An arginine, directly after another arginine in a helix, marked the site examined on Csm2, a CRISPR system Cms protein from Thermococcus. The binder was a helical miniprotein of 73 residues.

Target sequence: MGYNSFQGGGYSRNRGYQGQRQPPGNDKIEEIKRSAKNFFEWSAQERLQNAMELGKYLSHNLKTNQIRRVLEIARRIHLEIRRGKERDFVDDVVRMRYLLAYAVGKTTNRNQREALKNFYEILDQMLDVIMKPKDSEDLKPAEKFEIFYDFLQAVVAYHKFYGGVD

Starting binder sequence: SEEEIEELLEEYGGMTEEELEEDLEEFAYDYLMVFGEDWKDKIREYFKDEYPPEILEKVFKRALKKFREEEAQ

Predicted starting complex, target first:
């Protein structure tokens, strides 16, 4: 009963509990935000830990359809890469960044919008690095996108694991 | 086609067909709002290989109607 159950089930609604039983806080998310520009330098353990912490945070604050929509935007680019149809990859990533920003702006619930904005800021930094390759890098932008897509899938999986709404 | 719809709903964690249609409609509407009606055919192309045509046409017509109504205001 993740995010929705906390409002109704007493996760943070008990008298006197709010100051002592806060959900995992923005501190972890702020750490992930600060390191997101270095995403491709994260170890496998760091990627797993950060996906788990981000998924847990989002399970309290975003509905399943909101996080699934983010995955669907990325999935189209993923499928184009898998089909060898990546001629417009840079434009497709730019469009993804626009659509994510729009999704944040149209969200009226303040808690959901803040969570989606934090998620967006993390993802947008990773996408920015993907779009700005360095001369000495071994991985092409599309290969970097696939690593990013794997991370996004993990975040969605942990969102469900920690009780995100069906 | 009915089998395709059922497989798609299972892939999305057992969403009802109505929930899938509403989600896809909102997604198509977001594209229209960001890129405008000139993109309507390209938006259809984005989805055509992943969704049954009957769902896609139904949903896209609703999204386009909603977009045009918003433009009229």
């Amino acid at each position: 009963m993740g995010y929705n159950s906390f409002q109704g089930g007493g996760y943070s609604r008990n008298r006197g509990y709010q100051g002592q039983r806060q959900p995992p806080g923005n501190d972890k998310i702020e750490e992930i935000k600060r390191s997101a520009k270095n995403f491709f330098e994260w170890s496998a353990q760091e990627r797993l830990q950060n996906a788990m912490e981000l998924g847990k945070y989002l399970s309290h604050n975003l509905k399943t359809n909101q996080i699934r929509r983010v995955l669907e935007i990325a999935r189209r680019i993923h499928l184009e890469i898998r089909r060898g149809k990546e001629r417009d990859f840079v434009d497709d990533v730019v469009r993804m960044r626009y659509l994510l920003a729009y999704a944040v702006g149209k969200t009226t619930n303040r808690n959901q919008r803040e969570a989606l904005k934090n998620f967006y800021e993390i993802l947008d930094q990773m996408l920015d690095v993907i779009m700005k390759p360095k001369d000495s890098e071994d991985l092409k932008p599309a290969e970097k996108f696939e690593i990013f897509y794997d991370f996004l899938q993990a975040v969605v999986a942990y969102h469900k694991f920690y009780g995100g709404v069906d | 086609s009915e089998e395709e719809i059922e497989e798609l709903l299972e892939e999305y964690g057992g969403m009802t067909e109505e929930e899938l249609e509403e989600d896809l409609e909102e997604f198509a509407y977001d594209y229209l709002m960001v890129f405008g009606e000139d993109w309507k055919d390209k938006i259809r192309e984005y989805f055509k290989d992943e969704y049954p045509p009957e769902i896609l046409e139904k949903v896209f017509k609703r999204a386009l109607k909603k977009f045009r109504e918003e433009e009229a205001q």

That arginine was the target's R69. All structures and binding outcomes here were predictions, with no measured affinities behind them. Each mutant was built on the best design so far, called the reference, and compared with it. The starting binder, which had no reliable docked pose, was the first reference.

By the model's reckoning, Y51K was a weaker binder than the reference and was dropped. Neither the loop tyrosine nor the lysine gave a dependable complex, so contacts could not explain the difference.

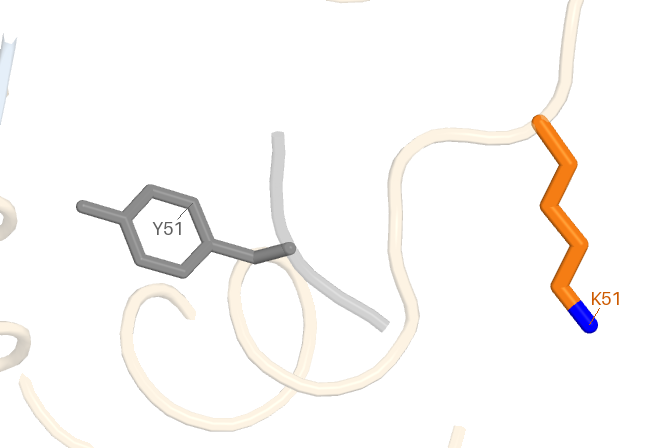
Y51K, old binder laid onto the new pose, with no target residue near enough to draw; close-ups show old side chains in gray, new ones in orange and target residues in blue. In every panel, a dashed line is a polar contact in that particular model; only those that persist from model to model count as bonds in the text.

E50A improved predicted binding and became the reference. The binder now took a defined pose, with the alanine in its third helix grazing the target's E72, R75 and R76. Removing a carboxylate near E72 may have relieved repulsion, or the smaller side chain may simply have fitted better.

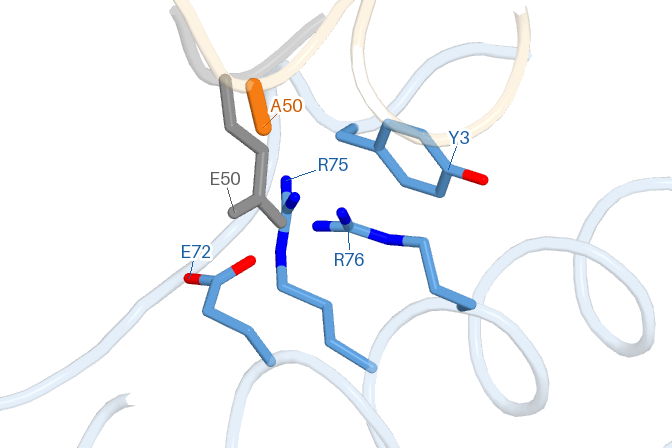
E50A with target Y3, E72, R75 and R76, old binder laid onto the new pose.

For F35L/R44K/P53K, computed affinity was greatly improved, and all three substitutions were carried forward. In the second helix, F35 had rested against target R95 and L99, whereas leucine met only R95. Binder positions 44 and 53, in the third and fourth helices, made no lasting target contact before or after, and binder Y31 lost touch with target I73. The contacts did not explain the gain, and no substitution could be credited alone.

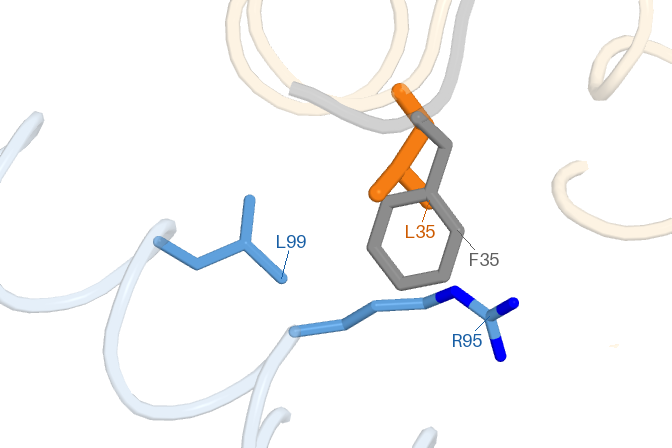
F35L with target R95 and L99.

With E26D/Y29L in its second helix, the binder was expected to bind more strongly, and this mutant became the reference. The shorter aspartate kept the glutamate's salt bridges to target R69 and K106 but packed only against R69. Leucine gave up the tyrosine's faint contact with target Y102, and binder Y46 lost a backbone hydrogen bond to target R76. A shorter acid may have suited the basic pair, though the two substitutions were not separated.

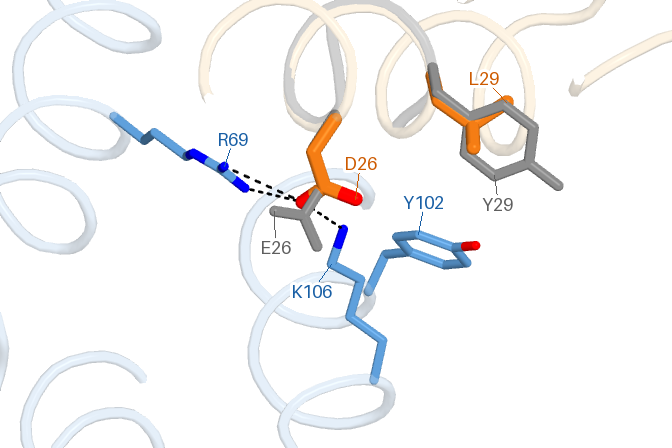
E26D/Y29L with target R69, Y102 and K106.

The D30F mutant's affinity was estimated to be lower than the reference's. This second-helix aspartate had formed salt bridges with target R69 and K106. Phenylalanine spread across target I73, L99, Y102, A103 and K106, while binder D26, M33 and A50 lost packing. The added hydrophobic contact apparently could not repay the lost charge pairing.

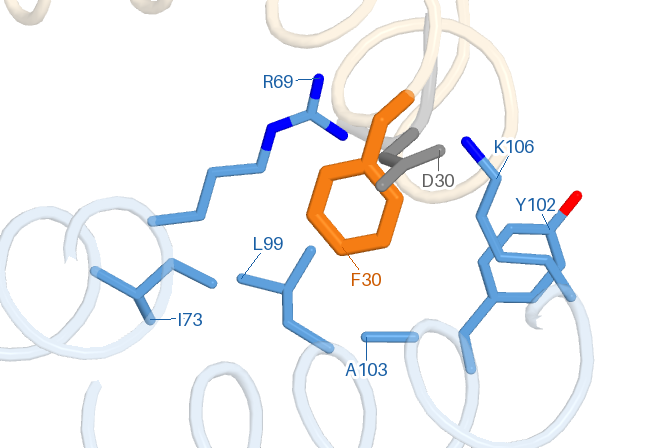
D30F with target R69, I73, L99, Y102, A103 and K106.

In the model, Y12D/A50Y was a far weaker binder than the reference. Y12, in the first helix, had lain against target N65 and R68; aspartate only brushed target N4. The new tyrosine at 50 met target R75 and L79 instead of E72. Target R68 traded its salt bridge with binder E11 for one with D23 and a hydrogen bond from Y51, and binder D49 lost its backbone hydrogen bond to target R75. Either substitution could have driven this rearrangement.

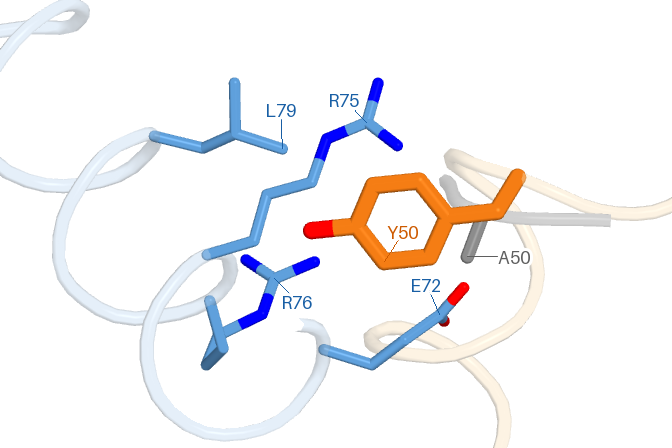
A50Y with target E72, R75, R76 and L79.

A50K/Y51D sharply weakened predicted binding and left no credible pose. Alanine had nestled against target E72, which the loop tyrosine only skimmed. Lysine might have paired with that glutamate, but it also brought length and positive charge near target R75, while aspartate risked repulsion from E72.

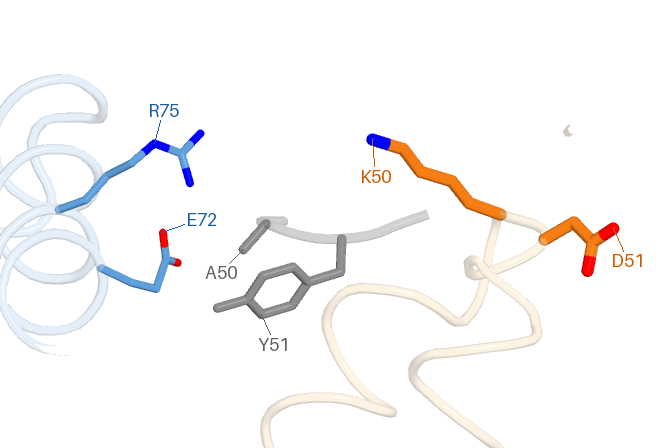
A50K/Y51D with target E72 and R75, mutant laid onto the earlier pose.

For E11R/D23K/L35A, modelled affinity was severely compromised, and the complex became uncertain. First-helix E11 had paired with target R68, second-helix D23 had hydrogen-bonded to target N65 and formed a salt bridge with R69, and L35 had leaned on target R95. Reversing two charges opposite arginines was a plausible cause, although the trimmed leucine may have contributed.

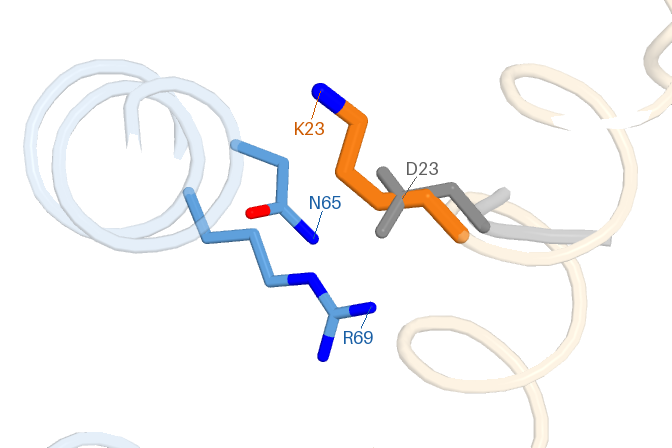
D23K with target N65 and R69, mutant laid onto the earlier pose.

Given F27V alone, the binder was expected to bind much less strongly, and it no longer docked reliably. The second-helix phenylalanine had covered target R69, E72 and I73. Valine, short and branched, probably could not fill that surface of isoleucine and charged side-chain stems, and it also favors helices less.

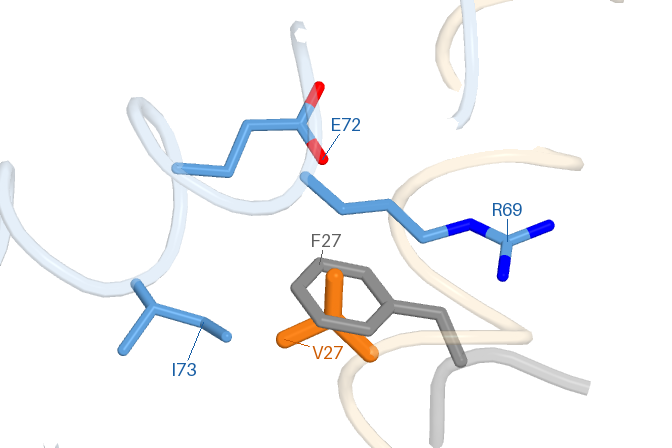
F27V with target R69, E72 and I73.

The affinity of Y51W was estimated to fall below the reference's. Tryptophan lost the tyrosine's light touch on target E72. Binder Y31 regained target I73, but A50 left E72 and D49 lost its backbone bond to target R75. The larger ring may have unsettled the neighboring helix end.

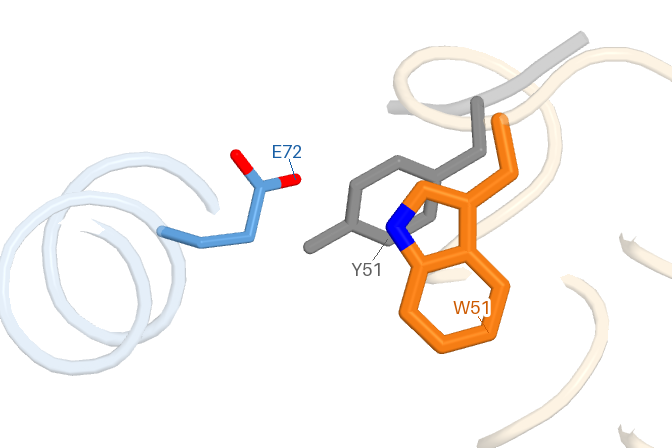
Y51W with target E72.

As modelled, Y12L/D23G was a much weaker binder than the reference, with no trustworthy pose. It removed both the ring that lay on target N65 and R68 and the carboxylate that engaged N65 and R69. Glycine may also have loosened the binder's second helix.

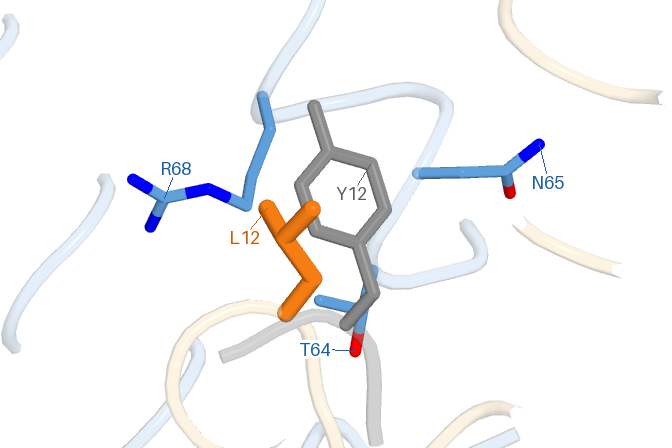
Y12L with target T64, N65 and R68, mutant laid onto the earlier pose.

E11Q had essentially no effect on predicted binding, so the reference stood. The salt bridge to target R68 gave way to a hydrogen bond and packing against the same arginine. A neutral polar partner seemed sufficient there.

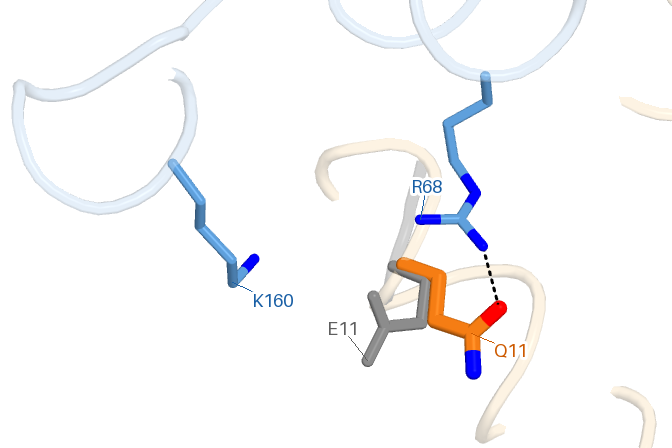
E11Q with target R68 and K160.

For Y46R, computed affinity was compromised. The third-helix tyrosine had packed against target R76. Arginine kept that contact and reached target D92 with a salt bridge, but it placed a positive charge beside R76, which probably outweighed the new pairing.

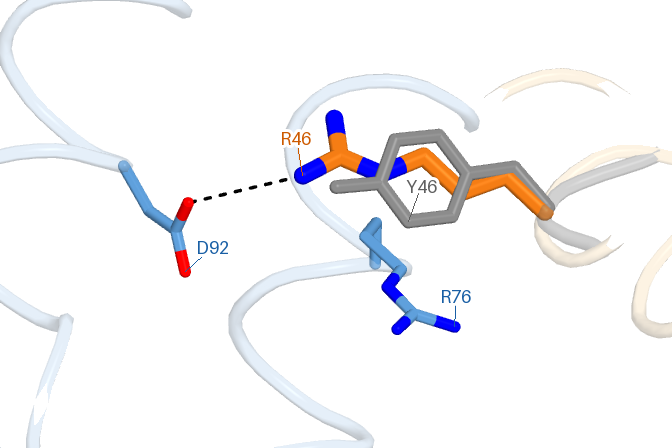
Y46R with target R76 and D92.

Carrying Y12W, the binder was predicted to hold the target less strongly. Tryptophan stayed on target R68 but exchanged N65 for L71 and E72. Binder E11 lost its salt bridge, D49 its backbone bond and A50 its packing, suggesting that the bigger ring displaced the surrounding interface.

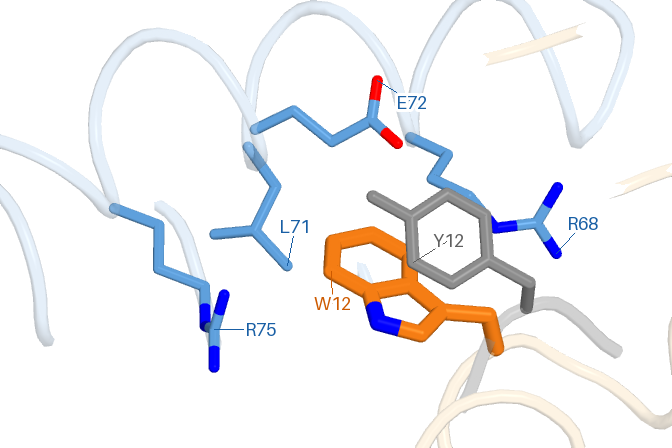
Y12W with target R68, L71, E72 and R75, old binder laid onto the new pose.

The estimated affinity of D23N/Y46G was far lower than the reference's, and its pose was unresolved. Asparagine removed the charge facing target R69, while glycine stripped away the ring on target R76 and may have destabilized the binder's third helix. Their shares of the loss were unknown.

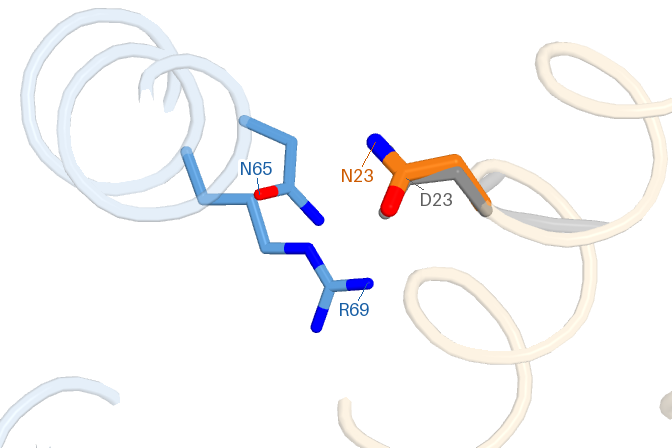
D23N with target N65 and R69, mutant laid onto the earlier pose.

The model judged D26P/A50K a far weaker binder than the reference and found no convincing complex. Proline removed the salt bridges to target R69 and K106 and probably distorted the binder's second helix. Lysine again replaced the small residue against target E72, but it was never tested alone.

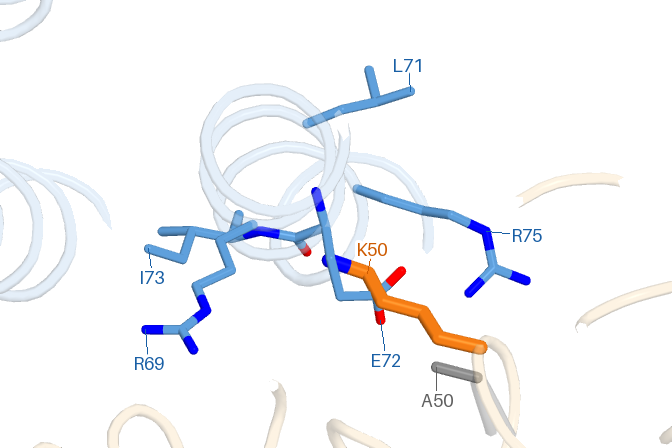
A50K with target R69, L71, E72, I73 and R75, mutant laid onto the earlier pose.

D23N/D30S/D49E weakened predicted binding. N23 hydrogen-bonded to target N65 and R69, and S30 to target K106, but their salt bridges were gone. In the third helix, D49 had paired with target R76 and R83; the longer glutamate kept only R83 and approached the like-charged target E80. Binder D26 and A50 lost packing, while Y51 settled on target E72. Reduced charge pairing was a likely cause. Since this mutant still docked, D23N did not necessarily abolish the pose.

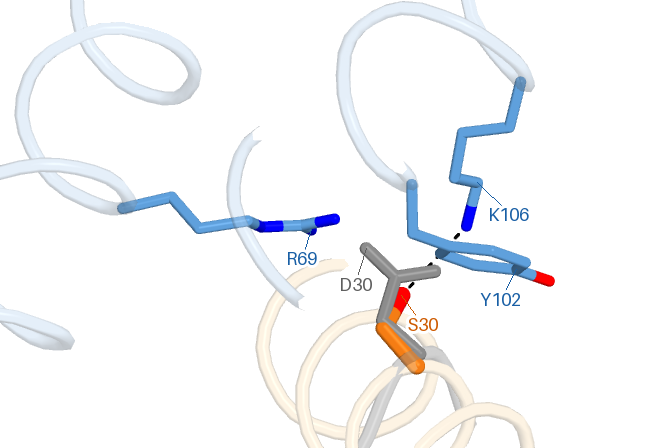
D30S with target R69, Y102 and K106.

For W39Y, predicted affinity was badly compromised. The third-helix tryptophan had lain against target R95, whereas tyrosine made no sustained contact, and the pose moved. Binder Y12 and M15 left target N65 for E72 and R68 respectively, and D23 replaced E11 as the salt-bridge partner of R68. The broad indole may have anchored this end of the interface or supported the binder's fold.

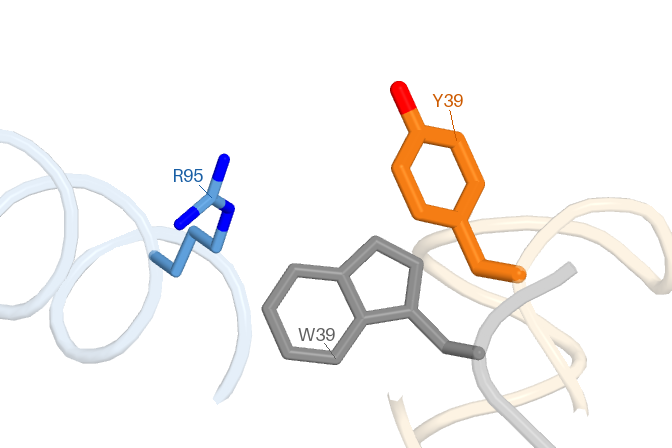
W39Y with target R95.

The best design overall combined E26D/Y29L/F35L/R44K/E50A/P53K. It had a confidently modelled interface and was predicted to bind far better than the start.

Final binder sequence: SEEEIEELLEEYGGMTEEELEEDLEDFALDYLMVLGEDWKDKIKEYFKDAYPKEILEKVFKRALKKFREEEAQ

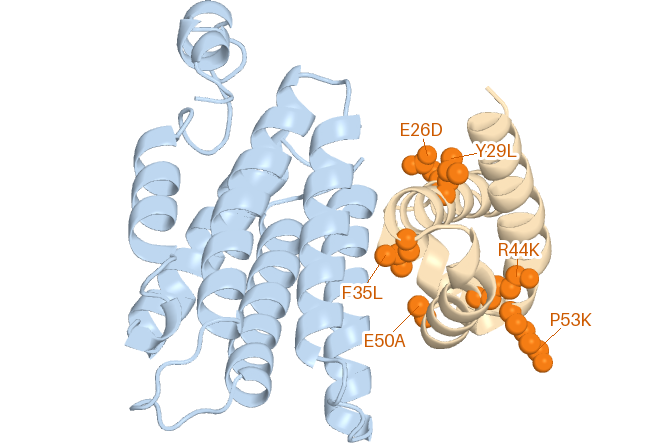
The final complex, with the target pale blue, the binder pale orange and side chains differing from the start as orange spheres.

The predictions favored a binder that met this basic, helical surface with short acids and well-fitted rings. Binder D23, D26 and D30 surrounded target R69, with the latter two also engaging K106, while binder D49 paired with target R76 and R83. At binder position 11, either glutamate or glutamine served target R68.

The preferred aromatics were binder F27 over target R69, E72 and I73, W39 on R95, Y12 on N65 and R68, and Y46 on R76. Binder Y31, M33, V34 and L35 added hydrophobic cover across target R95, Y98, L99 and Y102, and binder M15 rested on N65, though none was tested singly. Alanine was the best residue tried at binder position 50, beside target E72, and tyrosine at 51.

The predictions argued against shrinking F27 or W39, enlarging Y12 or Y51, trading D30 for a hydrophobic ring, and placing positive charge against the target's arginines. Glycine and proline in the binder's helices also looked unfavorable, although they were introduced only alongside other substitutions.